The starting design was a 67-residue minibinder, three helices and a C-terminal tail, set against a largely loop-built surface of a probable nicotinate-nucleotide adenylyltransferase from Cyanobacteriota. Nothing here was measured: all structures and outcomes were computed.

Target sequence: MQIALFGTSADPPTAGHQKILKWLSESYDWVAVWAADNPFKSQQTPLSHRAAMLQLLITDINTTRQNITLEQELSSWRTLETVEKAKLRWGDDADYTLIIGSDLLHQLPRWYHIEDLLQKVQLLVIPRPGYVIDDFSLEGVRQLGGKIAIASLTGLDVSSTAFREQKDPDTLTPHVVAYIHQQHLYV

Starting design: SQRQRDYEEYDRLYDELFEMIAEVRERYGLPEGELSPSEYLHRYLHTDERARRKLARMAELNEFYDF

Here is the predicted structure of the unmutated complex.
Amino acid sequence: MQIALFGTSADPPTAGHQKILKWLSESYDWVAVWAADNPFKSQQTPLSHRAAMLQLLITDINTTRQNITLEQELSSWRTLETVEKAKLRWGDDADYTLIIGSDLLHQLPRWYHIEDLLQKVQLLVIPRPGYVIDDFSLEGVRQLGGKIAIASLTGLDVSSTAFREQKDPDTLTPHVVAYIHQQHLYV
Amino acid sequence: SQRQRDYEEYDRLYDELFEMIAEVRERYGLPEGELSPSEYLHRYLHTDERARRKLARMAELNEFYDF
Repeated sequence: MQIALFGTSADPPTAGHQKILKWLSESYDWVAVWAADNPFKSQQTPLSHRAAMLQLLITDINTTRQNITLEQELSSWRTLETVEKAKLRWGDDADYTLIIGSDLLHQLPRWYHIEDLLQKVQLLVIPRPGYVIDDFSLEGVRQLGGKIAIASLTGLDVSSTAFREQKDPDTLTPHVVAYIHQQHLYV
Repeated sequence: SQRQRDYEEYDRLYDELFEMIAEVRERYGLPEGELSPSEYLHRYLHTDERARRKLARMAELNEFYDF
């Protein structure tokens, strides 16, 4: 069983996140997603709201596979802890893929217990504009004993930061927009 | 190694902050799960100089390593 592990700030979740989740849903047997709890950000929308919006975004994904779940219990300040929780839930025999943005690729050799992490998960890189994916970084992961691939996504350049700065509702999905208005978020 | 010492420092700070969060929850009679760990930290420990110093150091380490 192939399980994708995708943590995101979801502040708010965007059409870009929805595109990623739909692609993962078609590529993996199961997609576990959670809203990240970041101790270094003092000005985040409350986690309960971010999780609710992420659930609404998942519900709006038009897929017959129905293999995307919100897994808030996976959230941790440490990635290796998240992976251990996933193994407790789905077992050690499943194949886990950790989803990362290309913005994190060049730091991987310095990641907390990276060799131990790579024994437990494969990596899938989501290309992000402005963050080059170079063969040296990919080979670096493989030299550490890891497996890494690049997602064949094309498309939307829509981020949570862009929404927070521009307030353009076309960057979001309809139920998330309605939730934001109902809860008076991002005013 | 410096990397190993930095990992050990981060883990120590992690444990100490979670202990402080647990103490705050006990002091105010707050159930586990009402807020996230980060939300307890920022709501109840934002003026505690010990917590602020630990968090600042963890942030420095996290800029260089991804935890």

All three binder helices gathered around target W77, touching it through Y14, L17, F18, P37, S38, L41 and M58. Helix 1 also ran past target R78 and Y112, the start of helix 2 met target D37 and L47, and helix 3 covered target P39 and F40. The tail lay mainly along target R110, W111 and Y112. Each substitution was made in the working design, the best binder up to that point.

## Step 1: L55M

L55M, placed in the starting design, shifted predicted binding unfavorably and was dropped. Methionine touched target P39 and F40 as leucine had, but binder L17 and M58 lost contact with target W77, and binder Y10 with target R78. The branched leucine may have supported the surrounding packing better.

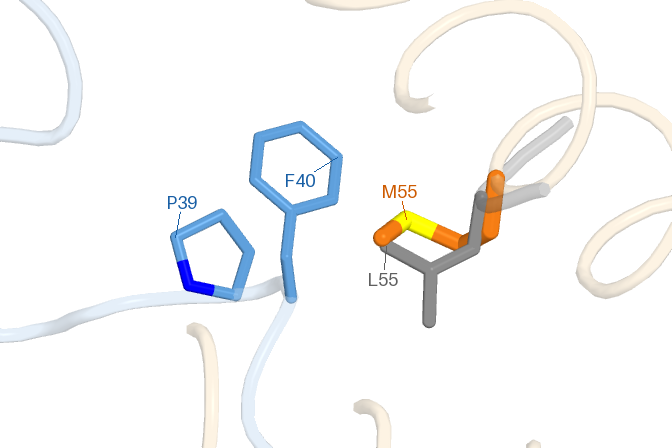
L55M beside target P39 and F40, with the old side chain gray, the new one orange and target residues blue. Each close-up shows one of several predicted models, with close polar atoms joined by dashes; only those that persist from model to model count as bonds in the text.

## Step 2: Y14H

Y14H was predicted to bind better and entered the working design. Histidine kept tyrosine's packing against target W77 and R78 while giving up a hydrogen bond to target E81. That bond was apparently dispensable, although the contacts did not explain the gain.

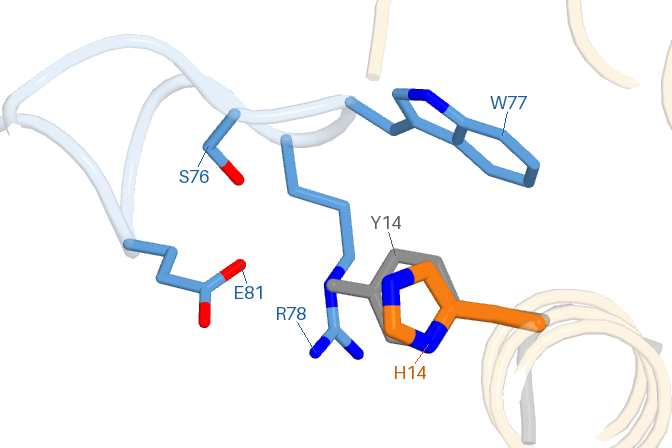
Y14H with target S76, W77, R78 and E81.

## Step 3: L41F

When L41F was introduced, modelled binding declined, so leucine stayed. It had rested against target W77, whereas phenylalanine found no lasting contact, and binder L17 also left the tryptophan. The larger, rigid ring probably fitted this cluster poorly.

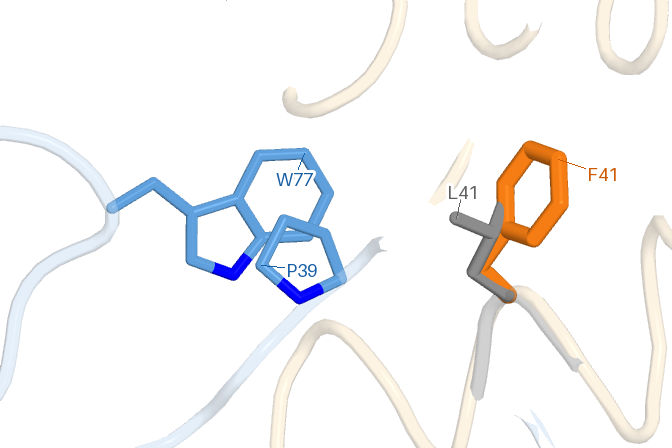
L41F with target P39 and W77.

## Step 4: H14R

H14R compromised predicted affinity and was discarded. Arginine still touched target W77 and formed a salt bridge with target E81, but it brought a positive charge close to target R78. Binder L41 and Y65 also lost their packing. Repulsion and the missing ring plausibly outweighed the new ion pair.

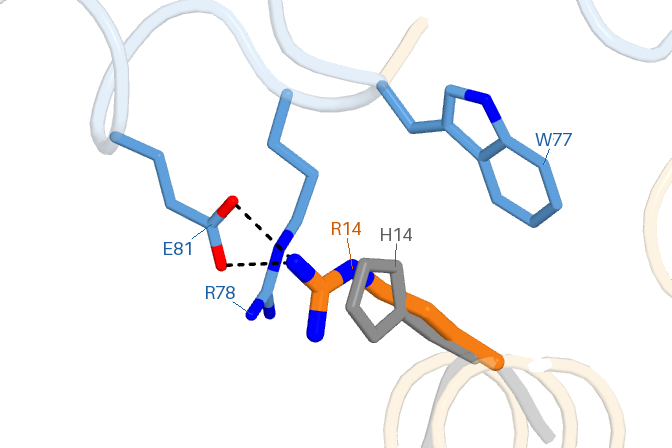
H14R with target W77, R78 and E81.

## Step 5: H14S

Predicted affinity with H14S was severely compromised, and histidine was retained. The variant could not be placed reliably on the target, leaving its contacts uncertain. Serine was presumably too small to replace a ring lying against target W77 and R78.

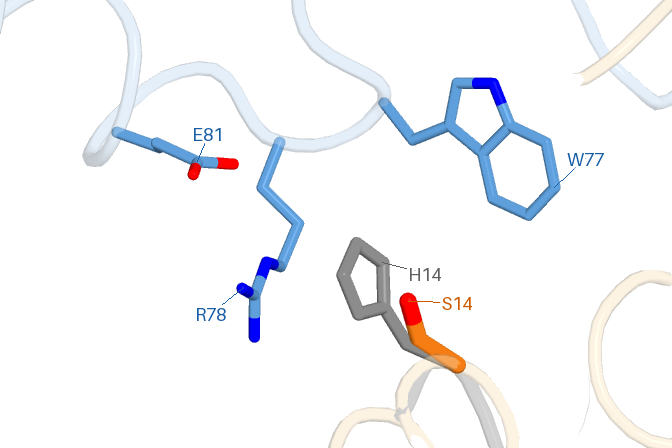
H14S, overlaid on the working design's pose, with target W77, R78 and E81.

## Step 6: E39V

For computed binding, E39V was strongly detrimental and was rejected. Glutamate had leaned on target L47 and hydrogen-bonded to its backbone. Valine, short and nonpolar, maintained neither interaction. Binder L17 and S38 also lost contacts with target W77, suggesting that the glutamate helped seat the wider interface.

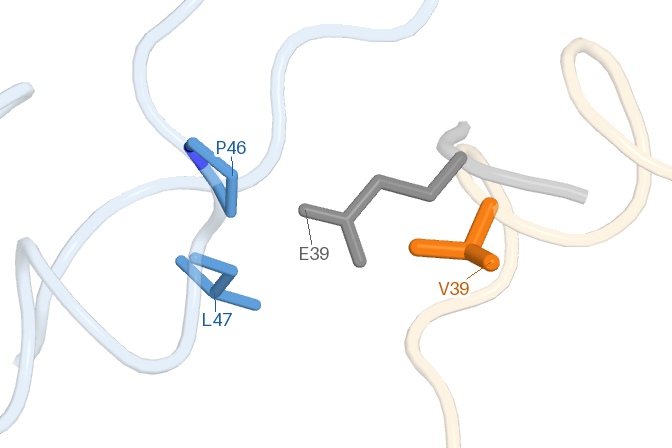
E39V with target P46 and L47.

## Step 7: H42V

H42V moved predicted binding in an unfavorable direction and was set aside. Histidine had hydrogen-bonded to the backbone of target P39 and touched target S42, while valine made no persistent contact. Binder S38 lost its bond to target W77, and binder L55 its contact with target P39. The site appeared to need both reach and a hydrogen-bond donor.

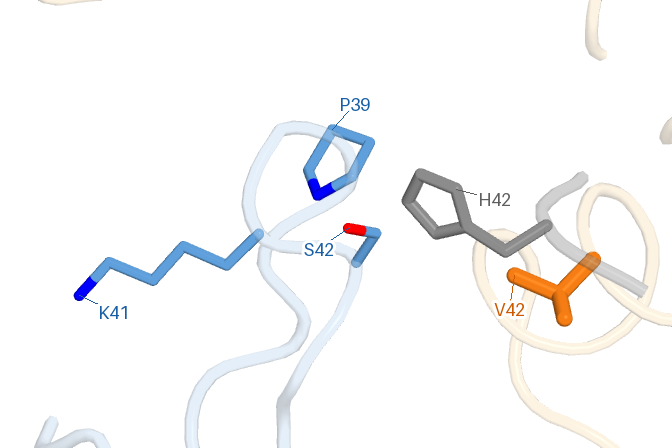
H42V with target P39, K41 and S42.

## Step 8: Y65L

Y65L was predicted to bind far better and joined Y14H in the working design. Tyrosine had lain against target R110. Leucine instead settled against target T79 and W111, and the pose shifted. Binder F64 left target R110 for target residues D37 to F40 and W77, binder N62 traded contact with target F40 for a bond to the backbone of target Y112, and binder S38 gained a bond to the backbone of target D37. The benefit probably came from this whole rearrangement, perhaps enabled by a fully nonpolar side chain.

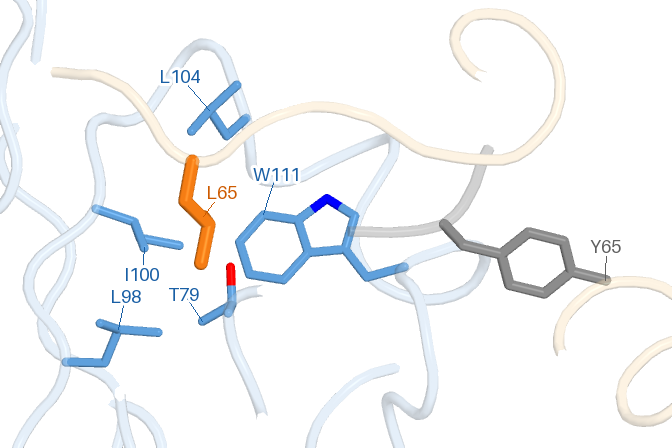
Y65L, with the old binder overlaid on the new pose, among target T79, L98, I100, L104 and W111.

## Step 9: D66V

When D66V was introduced, predicted binding held about steady, and aspartate stayed. In the shifted pose, it had hydrogen-bonded to target S9 and N38, touched target A36 and paired with target K41. Valine packed against target G7, T8 and A36. Nonpolar contact may have roughly compensated for the lost polar interactions.

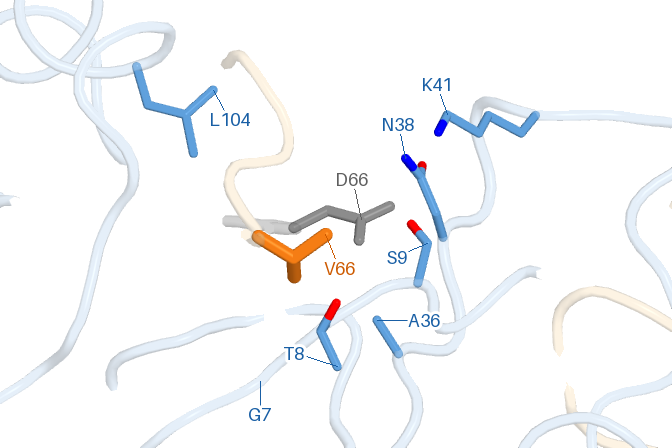
D66V with target G7, T8, S9, A36, N38 and K41.

## Step 10: F64T

F64T reduced expected affinity and was not kept. Phenylalanine had spanned target D37, N38, P39, F40 and W77, whereas threonine only grazed target N38, F40 and W111. Binder S38 also lost its bond to the backbone of target D37. A small polar side chain seemed unable to fill the ring's place.

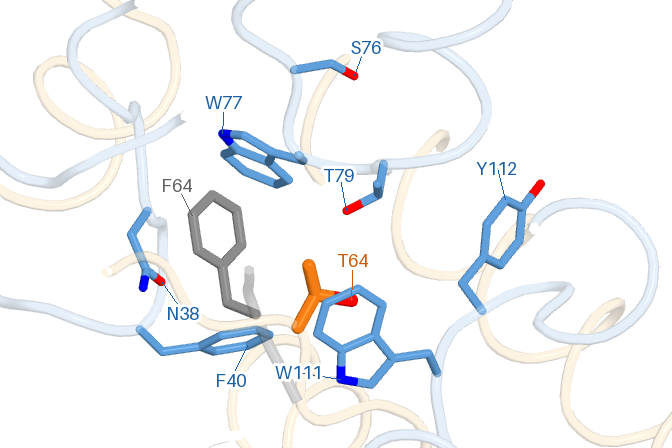
F64T with target N38, F40, W77 and W111.

## Step 11: D11E

Computed affinity with D11E was compromised, so aspartate remained. Glutamate preserved the hydrogen bond and packing with target Y112 but lost the salt bridge to target R78. Binder H14 also lost a hydrogen bond it had made to that arginine in the shifted pose. The extra methylene probably misplaced an otherwise identical charge.

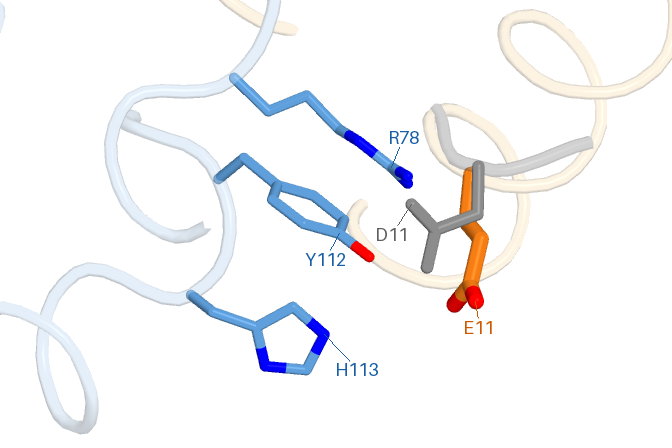
D11E with target R78, Y112 and H113.

## Step 12: H14F

For predicted binding, H14F was essentially neutral, and histidine was kept. Phenylalanine covered target W77 and R78 without histidine's hydrogen bond to the latter. Alongside the arginine and serine results, this suggested that a flat ring mattered more than the bond. Tyrosine's hydroxyl may have been its drawback, though it was compared in the earlier pose.

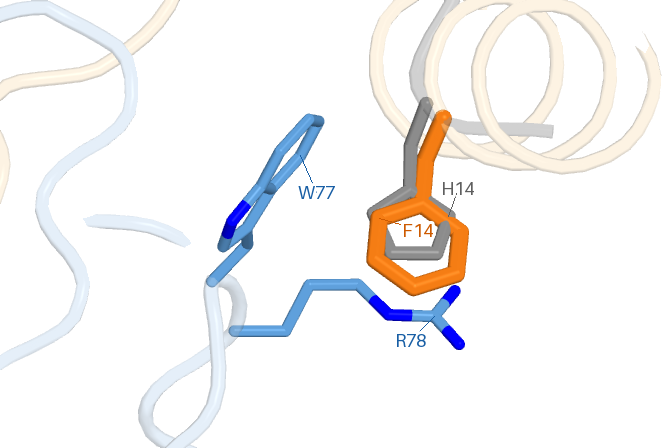
H14F with target W77 and R78.

## Step 13: L55Y

L55Y, placed in the working design, shifted modelled binding sharply for the worse and was dropped. Leucine had touched target P39 and F40, but tyrosine reached only the latter. Despite new contacts elsewhere, binder F64, L65 and F67 each lost an interaction. As with methionine, a changed shape here seemed to disturb other parts of the interface.

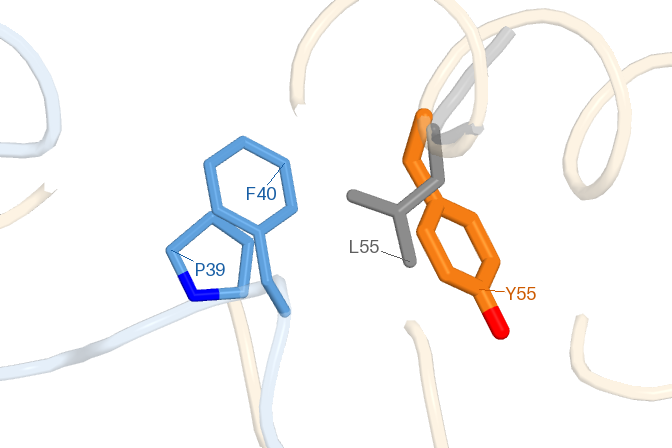
L55Y with target P39 and F40.

## Step 14: H42N

H42N was predicted to bind worse and was discarded. Asparagine merely brushed target K41, replacing neither the bond to the backbone of target P39 nor the contact with target S42. Its amide offered a donor but probably lacked histidine's reach and shape.

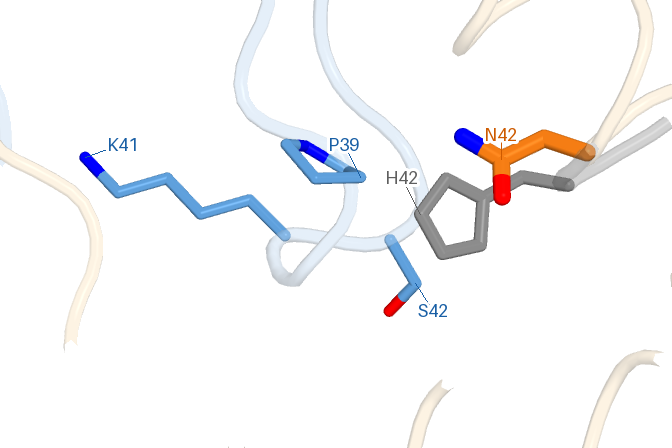
H42N with target P39, K41 and S42.

## Step 15: S36E

When S36E was introduced, predicted binding declined steeply, and serine stayed. Its hydrogen bond to target D37 gave way to two closely spaced carboxylates, although packing against target L47 survived. Binder S38 also lost bonds to target W77 and the backbone of target D37. Charge repulsion likely disrupted this polar network.

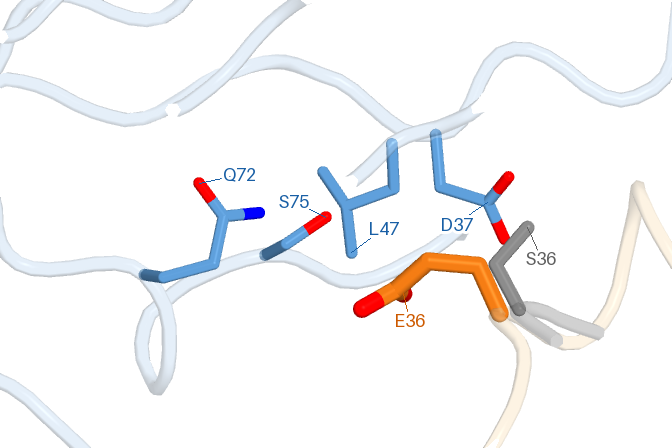
S36E with target D37, L47, Q72 and S75.

## Step 16: F18N

F18N weakened predicted affinity and was rejected. Phenylalanine had pressed against target W77, which asparagine scarcely reached, and binder M58 lost its contact there too. A small amide probably left a gap in the hydrophobic wall around the indole.

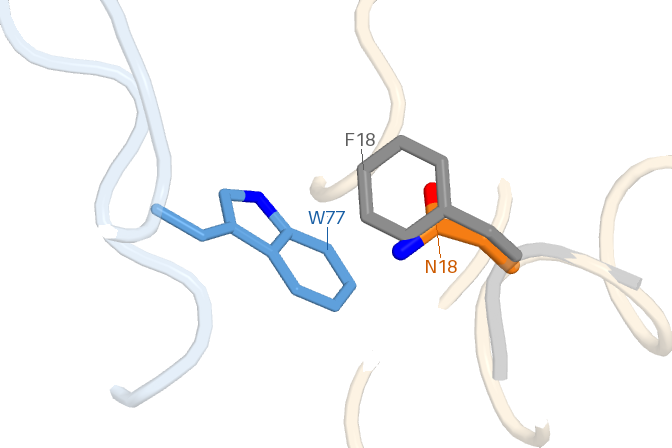
F18N with target W77.

## Step 17: L65F

Expected affinity with L65F was about unaltered, so leucine remained. Phenylalanine kept the contact with target W111 and exchanged target T79 for target L98 and I100. Since a ring was tolerated, the original tyrosine's disadvantage may have lain in its hydroxyl, which would be costly to bury among nonpolar residues.

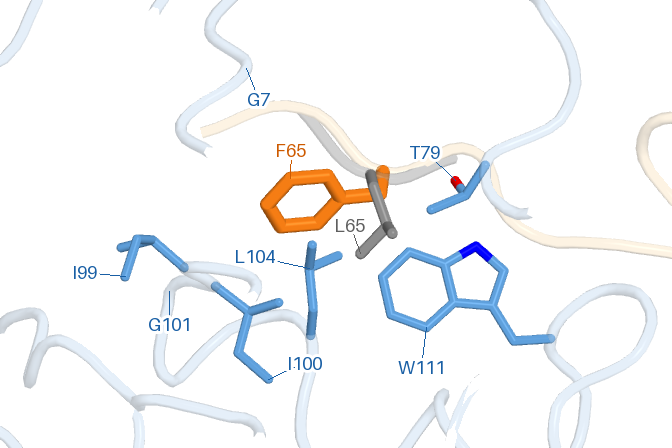
L65F with target T79, I100, L104 and W111.

## Step 18: D66W

For modelled binding, D66W was highly detrimental and was not adopted. Tryptophan surrendered aspartate's contacts with target S9, A36, N38 and K41 and only skimmed target L104. Binder F64 also lost contact with target D37 and N38. Because valine had been tolerated, bulk was a likelier cause than loss of charge.

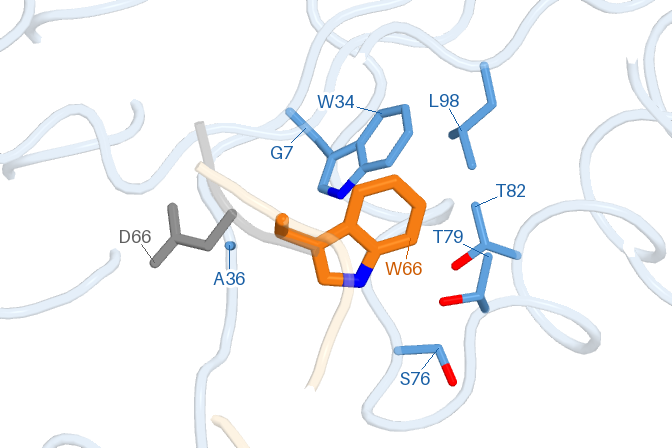
D66W with target G7, W34, A36, T79 and L98.

## What the predictions favored

The best design carried Y14H+Y65L. It was predicted to bind far better than the starting design, and its interface was modelled with confidence.

Final design: SQRQRDYEEYDRLHDELFEMIAEVRERYGLPEGELSPSEYLHRYLHTDERARRKLARMAELNEFLDF

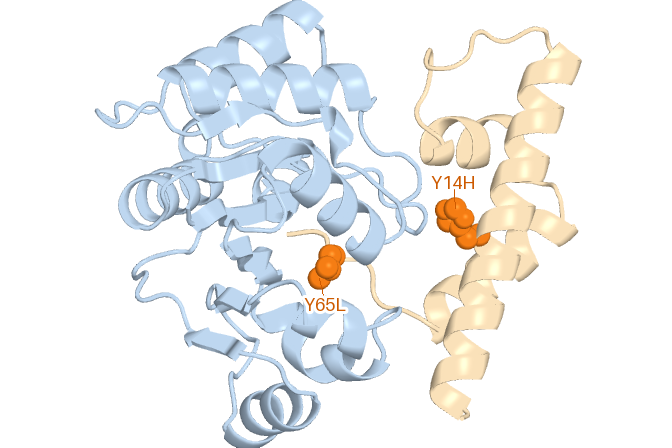
The final complex, with the target pale blue, the binder pale orange and the side chains of binder H14 and L65 as orange spheres.

The predictions favored a close hydrophobic enclosure of target W77, including binder F18 and L41, with histidine or phenylalanine at position 14 also covering target R78. Leucine at binder position 55 suited target P39 and F40. In the tail, they favored a broad ring at 64, leucine or phenylalanine at 65 against target W111, and a compact residue at 66. Binder F67 then packed among target F6, I20, I100 and I126, though it was never varied.

The preferred polar residues had particular lengths: binder D11 for target R78, binder S36 for target D37, and binder E39 and H42 for the backbones of target L47 and P39. The predictions argued against placing like charges beside target R78 or D37, enlarging binder positions 41, 55 or 66, and replacing the binder's rings at 14, 18, 42 or 64 with small side chains.